# Residue replacements in a minibinder against a cytosine-C5-methylase

The target was a tRNA and rRNA cytosine-C5-methylase from Flavobacteriaceae, possibly a single domain of it.

Target sequence: MRFHHNLVQATVDALHNIFNDGKYADQAIQKILKRDTRWGSRDRGFIAETTYDIVRYKRLYAEIANVHEPFKPVDLWRMTAVWIVLKGHAVLHGKNITILLNDVLKVDLMS

Starting binder sequence: PLSEETRQGFYAFFSKFDIRQLKLVIMHLEDMKANMPDTPENRLSREINQMPLDVARQILAEKEA

Predicted structure:
């Protein structure tokens, strides 16, 4: 599994803790960011920005992804995939978005 | 520069969307474009943002034909 898949999985796990387990967003993100010491500031920024934005605009991303509460892990992957397609380039600087899109598209097709 | 592989990735992703989902995506991307400053430092990001918008518009037109 590639490094970028790990970032998306971390985001999905944080969202699961927030939406389904009632955790406060800042605490859920802080816990997830400790998971892998190899993550640099860009990786931590991706996880934090994506998680907060999806929490803030939950209805928008759920509507675009056509998913409904309670969100299963696959639903959260789809919402995160929408975010990456719409905004991921600003965080990943172009080159990495192609790799991440391929990983996201493979997961979406599998579900 | 954006590749044809990237364009096809967007095409495959958006092809699974229905007309309602595509209209929501296009509205959001148009709003993002309207709010992105046209500066030299944003030029690459603006080009990258244009590709998913173009692809979503193409697929919407195909589905409405």
């Amino acid at each position: 599994m590639r490094f970028h898949h790990n970032l998306v999985q971390a985001t999905v796990d944080a969202l699961h803790n927030i939406f389904n387990d009632g955790k406060y967003a800042d605490q859920a993100i802080q816990k997830i960011l400790k998971r892998d010491t190899r993550w640099g500031s860009r990786d931590r920024g991706f996880i934090a920005e994506t998680t907060y934005d999806i929490v803030r605009y939950k209805r928008l991303y759920a509507e675009i992804a056509n998913v409904h509460e309670p969100f299963k892990p696959v639903d959260l992957w789809r919402m995160t995939a929408v975010w990456i397609v719409l905004k991921g380039h600003a965080v990943l600087h172009g080159k990495n978005i192609t790799i991440l899109l391929n990983d996201v598209l493979k997961v979406d097709l599998m579900s | 520069p954006l590749s044809e592989e990237t364009r096809q990735g967007f095409y495959a992703f958006f092809s699974k969307f229905d007309i309602r989902q595509l209209k929501l995506v296009i509205m959001h991307l148009e709003d993002m474009k309207a709010n992105m400053p046209d500066t030299p430092e944003n030029r690459l990001s603006r080009e990258i943002n244009q590709m998913p918008l173009d692809v979503a518009r193409q697929i919407l037109a195909e589905k409405e034909a």

All structures and effects reported here were predicted by computation, and none was verified by measurement.

## 1. Leu24→Asp

Leu24, in the binder's second helix, rested against target Glu63 and Ile64. With Asp in its place, the binder was predicted to be a far looser partner. No reliable bound arrangement emerged, probably because a short, negative side chain suited neither the hydrophobic Ile64 nor the like-charged Glu63. The starting design remained the current lead.

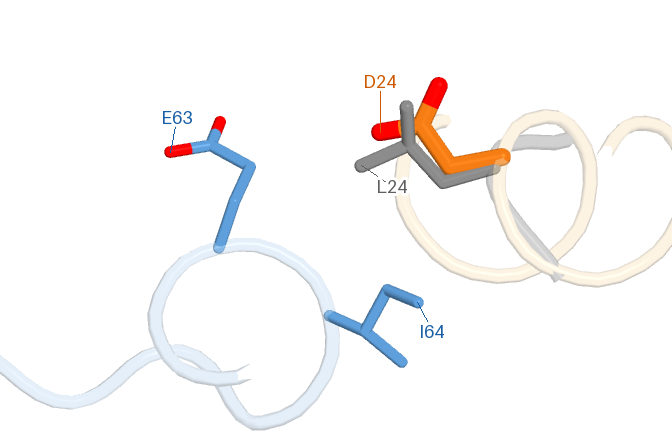
Leu24→Asp overlaid on the starting pose, with the old side chain gray, the new one orange and target Glu63 and Ile64 blue. Throughout, dashed lines are the polar contacts of just the one model drawn; a bond that most other predictions lack is treated as absent in the text.

## 2. Leu24→Thr

The same leucine, beside target Glu63 and Ile64, was replaced with threonine. Binding was expected to become much weaker, and the mutant could not be placed with confidence. Because threonine is uncharged, the result suggested that the position needed leucine's reach and nonpolar surface.

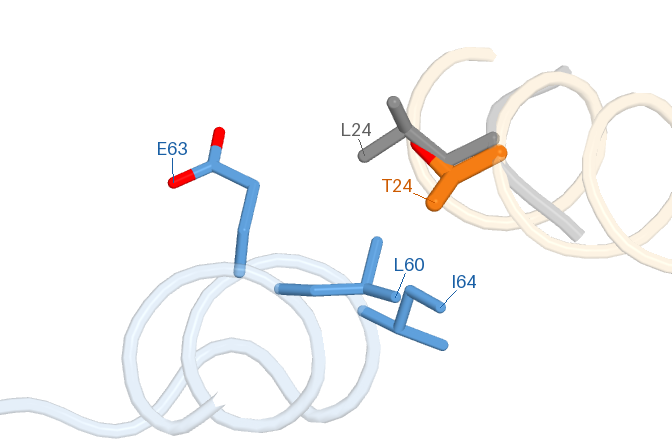
Leu24→Thr overlaid on the starting pose, near target Leu60, Glu63 and Ile64.

## 3. Lys16→Gly and Met32→Gln

Binder Lys16, in the first helix, grazed target Asp108 and Leu109, while Met32, in the second, lay against target Leu86 and Lys87. The double mutant was predicted to engage the target more strongly and became the current lead. Gly16 made no lasting contact, and Gln32 formed a hydrogen bond to the Leu86 backbone. That bond may have helped, but neither replacement was tested alone.

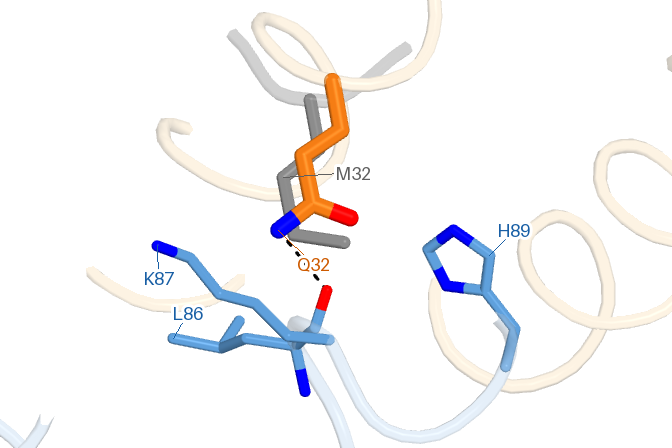
Met32→Gln beside target Leu86, Lys87 and His89.

## 4. Arg20→Gln

Arg20, in the binder's second helix, formed a salt bridge with target Glu63 and a hydrogen bond to its backbone. In the Gln mutant, the modelled interaction was greatly weakened. No dependable pose was found. Glutamine can donate hydrogen bonds but is shorter and neutral, so the lost charge pairing was a likely cause.

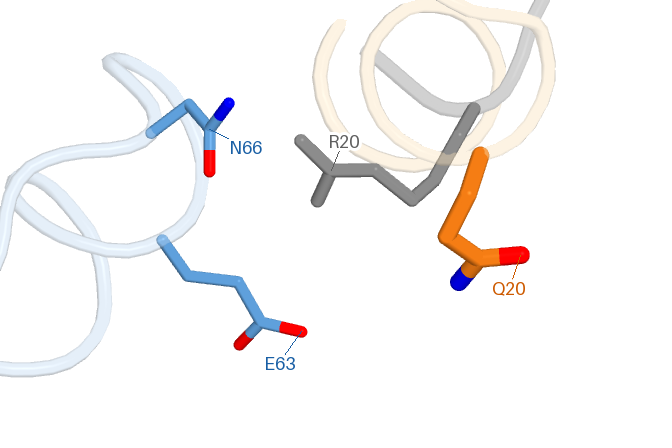
Arg20→Gln near target Glu63 and Asn66.

## 5. Arg20→Ile

Isoleucine was next substituted for the arginine that paired with target Glu63. The prediction was for a much looser partner, again with no well-defined complex. Isoleucine offers neither charge nor side-chain hydrogen bonds, which supported the inference that Glu63 needed a long, positive partner.

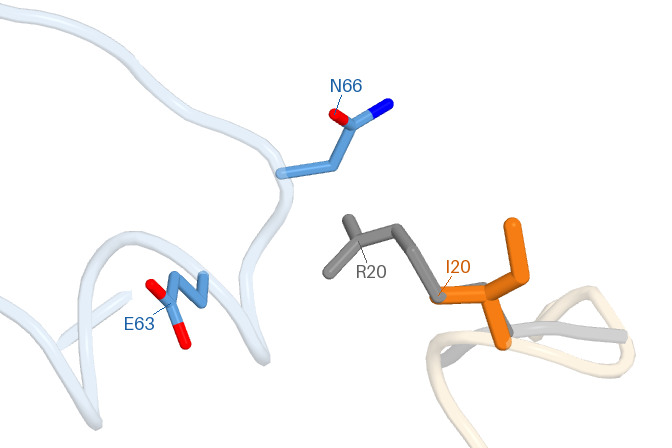
Arg20→Ile near target Glu63 and Asn66.

## 6. Phe13→Ala

Phe13, in the binder's first helix, covered target Ala81, Val82, Val85 and Leu101. Its replacement with alanine was expected to make binding far weaker. The mutant had no convincing position on the target, presumably because a methyl group left most of this hydrophobic patch unfilled.

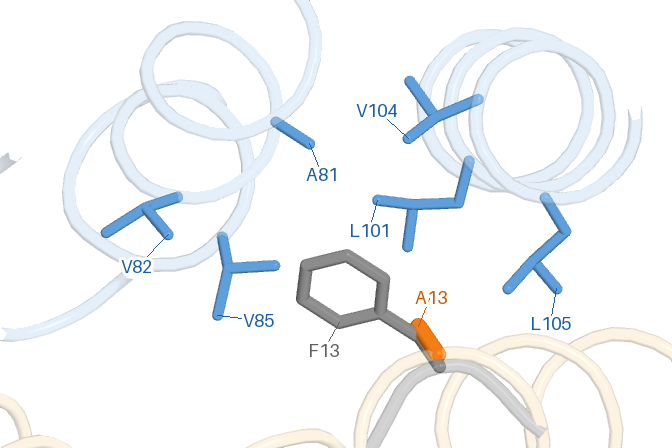
Phe13→Ala overlaid on the lead's pose, among target Ala81, Val82, Val85 and Leu101.

## 7. Phe13→Ile and Leu24→Phe

These replacements altered binder Phe13, on the patch around target Val85, and Leu24, on target Glu63 and Ile64. The mutant was predicted to engage the target less strongly than the current lead.

The binder shifted, with Ile13 meeting target Val85, Leu101 and Leu109, and Phe24 adding target Leu60 to its neighbours. Binder Val25 gained contact with Ile64, but Phe10 left Leu101, Gln21 left Asn66, and Gln32 lost its bond to Leu86. Retaining hydrophobic bulk may have preserved docking while the new shapes worsened the fit, although their separate effects were unknown.

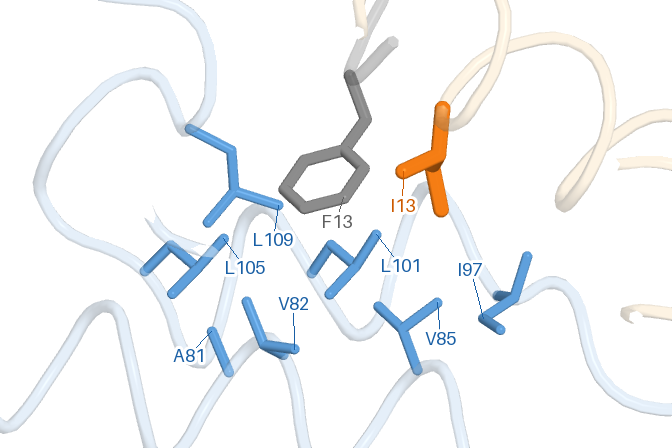
Phe13→Ile among target residues including Val85, Leu101 and Leu109.

## 8. Phe17→Met and Val25→Lys

Phe17, in a binder loop, lightly brushed target Ile64 and Val82, and Val25, in the second helix, brushed target Ile64 and Leu86. In the double mutant, the computed interaction was severely weakened, and no reliable pose remained. Such slight contacts did not explain the loss. A charge beside nonpolar residues, or poorer packing within the binder, may have contributed.

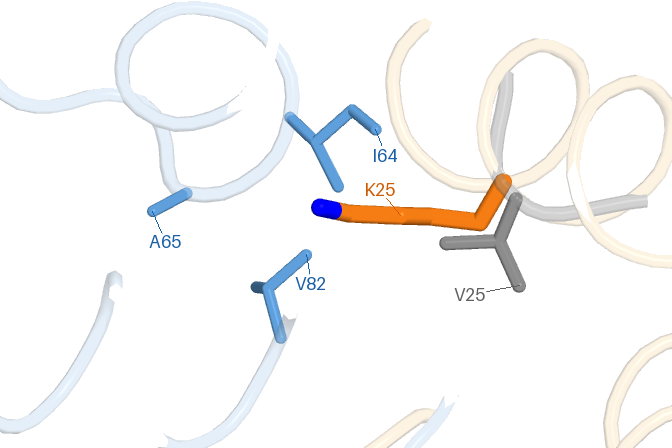
Val25→Lys overlaid on the lead's pose, near target Ile64, Ala65 and Val82.

## 9. Pro52→Gln

Pro52, in the binder's third helix, made only marginal contact with target Val85. With Gln introduced, the binder was predicted to be a far tighter partner, and this mutant became the current lead.

Gln52 hydrogen-bonded to the backbone of target Val85 and Leu86, and the binder repositioned. Its Phe10 moved from target Leu101 to Val91, Phe14 moved from Val85 to Leu86, Phe17 settled on Ile64, and Phe13 left Ala81. The longer side chain probably reached the target better, and removing a proline may also have regularized the helix.

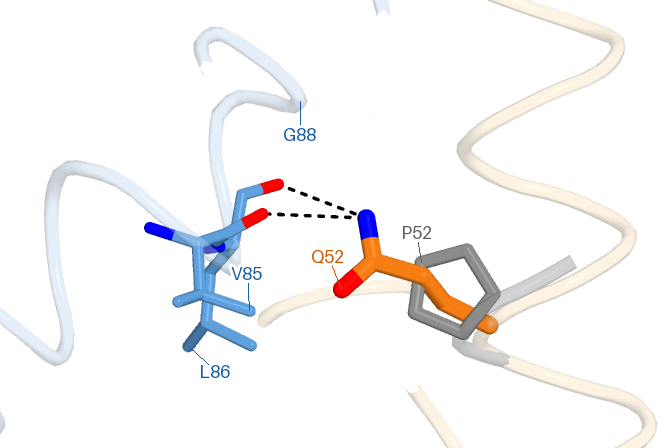
Pro52→Gln with the previous binder overlaid on the new pose, beside target Val85, Leu86 and Gly88.

## 10. Gln50→Glu

Gln50, in the binder's third helix, had no persistent contact with the target. Glu was expected to make binding neither appreciably stronger nor weaker, and the lead was retained. Glu50 also stayed clear of the target, which probably explained why the added charge was tolerated.

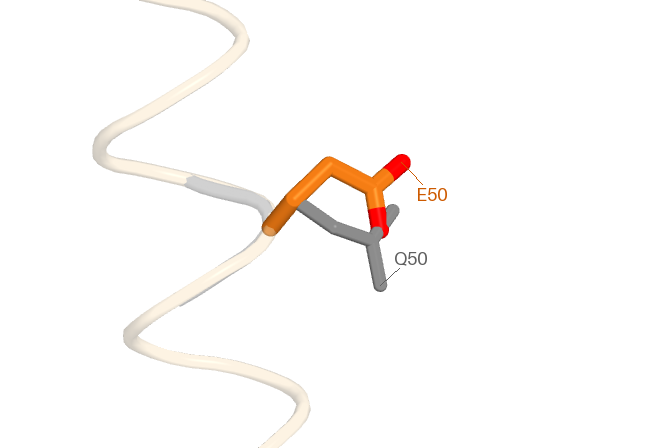
Gln50→Glu, with no target residue close enough to be drawn.

## 11. Thr6→Ala and Phe13→Met

In the binder's first helix, Thr6 touched target Val91, and Phe13 now lay on target Val82, Val85, Leu101 and Leu109. The mutant was predicted to engage the target far less strongly than the current lead.

Ala6 lost contact, and Met13 reached only Val85 and Leu105. In the shifted pose, binder Phe14 met Val85 and Ile48 met His89, but Phe10 left Val85 and Val91, and His28 lost a hydrogen bond to target Tyr61. Either replacement could have loosened the first helix's packing.

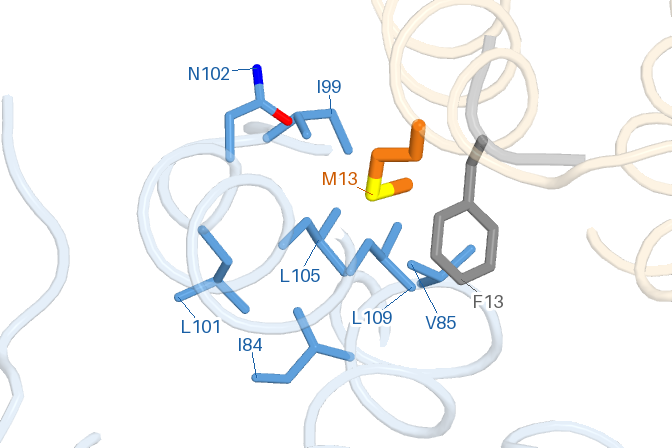
Phe13→Met among target residues including Val85, Leu101, Leu105 and Leu109.

## 12. Phe14→Val and Gln52→Arg

Binder Phe14 leaned on target Leu86, and Gln52 bonded to the backbone of target Val85 and Leu86. In the double mutant, the predicted interaction was sharply weakened. No trustworthy complex was obtained. Valine may have been too short to cover Leu86, or arginine unsuitable beside target Lys87, but the two effects could not be separated.

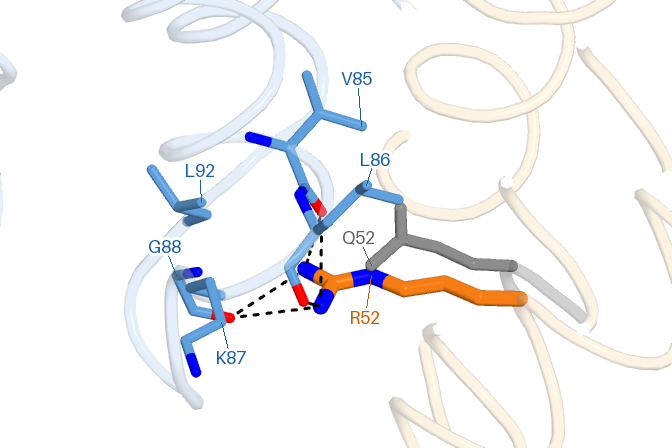
Gln52→Arg near target Val85, Leu86, Lys87 and Gly88.

## 13. Thr6→Ile and Gln21→Tyr

Binder Thr6 contacted target Val91, while Gln21, in the second helix, hydrogen-bonded to the backbone of target Ile64. With both replaced, the binder was modelled as a much looser partner and did not dock convincingly. A rigid tyrosine ring was unlikely to reproduce glutamine's bond, although the larger residue at position 6 could also have been responsible.

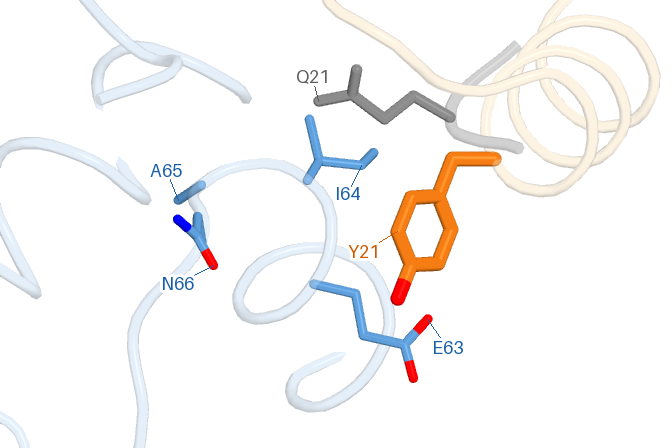
Gln21→Tyr near target Glu63, Ile64, Ala65 and Asn66.

## 14. Gly9→Glu

Gly9, in the binder's first helix, only just reached target Ile97. Glu was expected to make binding stronger, and the mutant became the current lead.

Glu9 lay against target Asn96 and Ile97, hydrogen-bonding to Asn96 and to the Ile97 backbone. Binder His28 gained packing on target Tyr57, and Gln52 on Leu86. Meanwhile, Phe13 left Val82, Phe17 left Ile64, and Gln52 lost its bond to Val85. The new side chain probably supplied a polar anchor, and glutamate also favors helices more than glycine does.

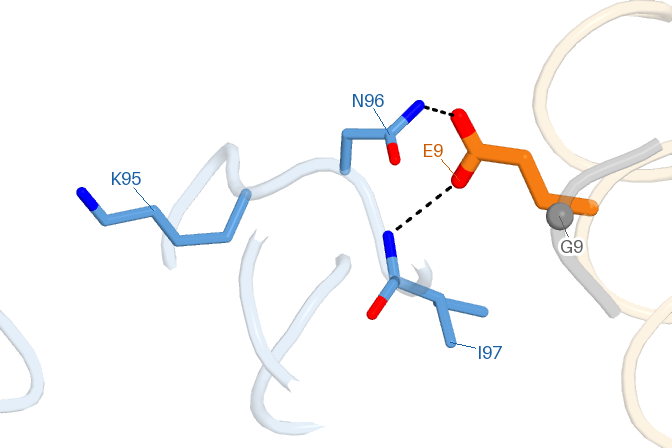
Gly9→Glu beside target Lys95, Asn96 and Ile97.

## 15. Glu9→His and Phe13→Leu

Binder Glu9 bonded to target Asn96 and Ile97, and Phe13 covered target Val85, Leu101 and Leu109. The mutant was predicted to engage the target much less strongly than the current lead.

His9 touched target Thr98 without the former bonds, and Leu13 contacted Val85 and Leu105. Binder Phe10 left Val85 and Ile97, and Leu24 left Leu60. New packing by Phe14 on Val85, Phe17 on Ile64 and His28 on Leu86 apparently did not compensate. The lost polar anchor, the lost ring or both could have accounted for the result.

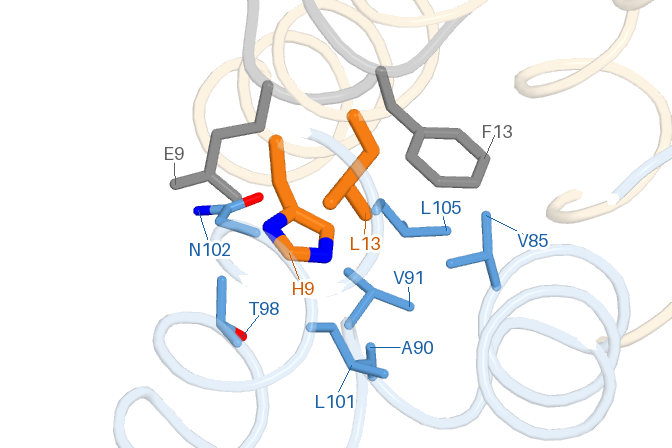
Glu9→His and Phe13→Leu near target Val85, Thr98, Leu101 and Leu105.

## 16. Glu5→Leu

Glu5, early in the binder's first helix, made glancing contact with target Asn96. In the Leu mutant, the modelled interaction was weakened. Leu5 had no stable contact, while binder Gln52 regained its bond to the target Val85 backbone. These changes did not explain the decline, although leucine may have been poorly suited to a largely exposed site.

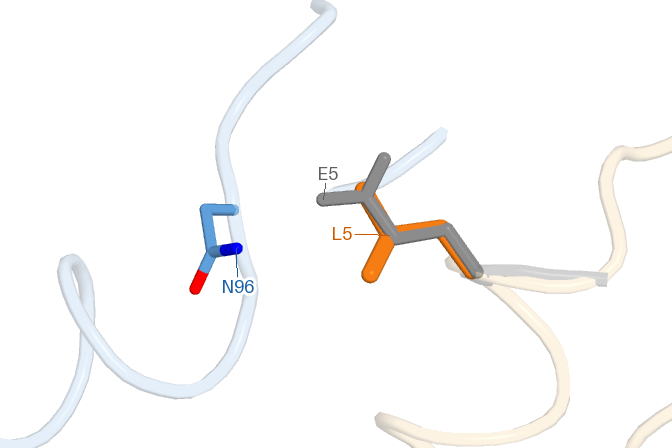
Glu5→Leu near target Asn96.

## 17. Gln52→Met

Binder Gln52 rested on target Leu86 and hydrogen-bonded to its backbone. With Met there, the binder was predicted to be an essentially unchanged partner, and the lead kept Gln. Met52 preserved the packing without the bond, and binder Val25 gained contact with Leu86. The hydrogen bond therefore appeared dispensable, suggesting that the earlier gain owed much to side-chain length or to removing proline.

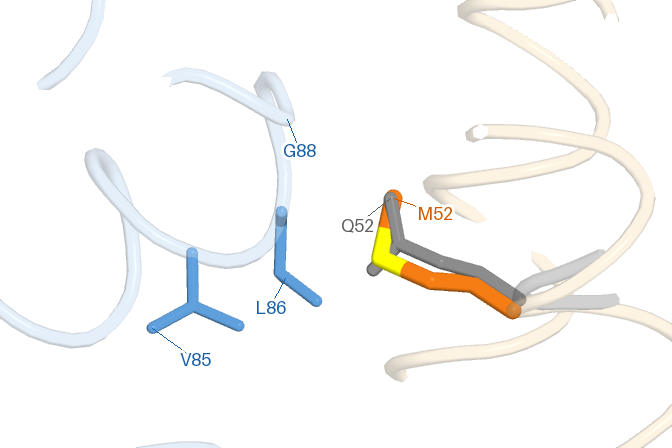
Gln52→Met beside target Val85, Leu86 and Gly88.

## 18. Phe13→Asp

Aspartate replaced binder Phe13, which sat on target Val85, Leu101 and Leu109. Binding was expected to become far weaker, and no credible pose was found. The replacement probably both removed hydrophobic cover and placed a charge where it could not be buried.

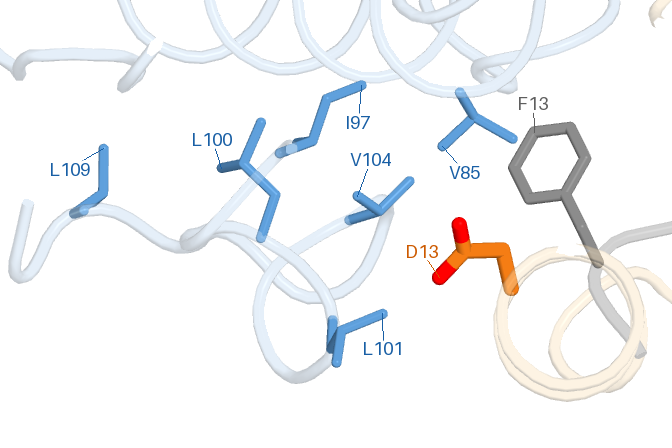
Phe13→Asp among target residues including Val85, Leu101 and Leu109.

## The resulting design and the target's preferences

The best design overall was mutant 14, carrying Gly9→Glu, Lys16→Gly, Met32→Gln and Pro52→Gln. Its interface was modelled with confidence, and its predicted binding was far better than that of the starting design.

Final binder sequence: PLSEETRQEFYAFFSGFDIRQLKLVIMHLEDQKANMPDTPENRLSREINQMQLDVARQILAEKEA

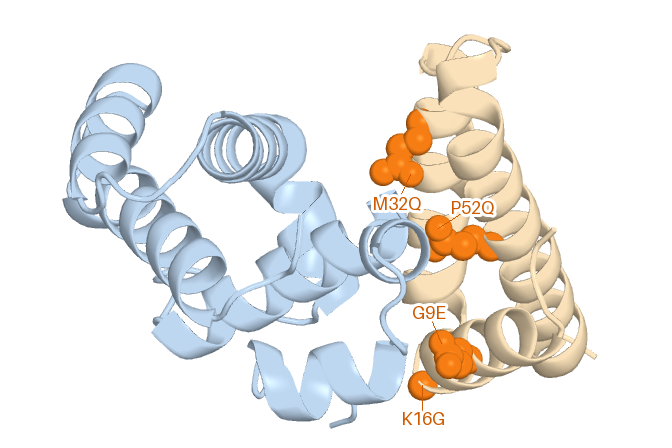
The final complex, with the target pale blue, the binder pale orange and the side chains that differ from the start shown as orange spheres.

The predictions favored large hydrophobic side chains at binder position 13, where Phe covered target Val85, Leu101 and Leu109, and at position 24, where Leu lay on Leu60, Glu63 and Ile64. Binder Phe10, Phe14, Leu29, Leu44 and Ile48 extended the packing over target Val85, Leu86, Val91, Leu92 and Ile97, while His28 met Tyr57, Leu60 and Tyr61. These supporting positions were not tested individually.

Among the polar contacts, the predictions favored a positive Arg20 opposite target Glu63 and a hydrogen-bond-accepting Glu9 beside target Asn96 and Ile97. Gln21 bonded to the target Ile64 backbone in the final model, whereas the bond first seen for Gln32 did not persist. Position 52 suited a long, uncharged residue, either Gln or Met, against target Leu86.

The predictions argued against small or acidic residues at binder positions 13 and 24, loss of the charge at 20, proline at 52 and leucine at 5. Every mutant lacking Phe13 fared worse, although Ile, Met and Leu were tried there only alongside other replacements.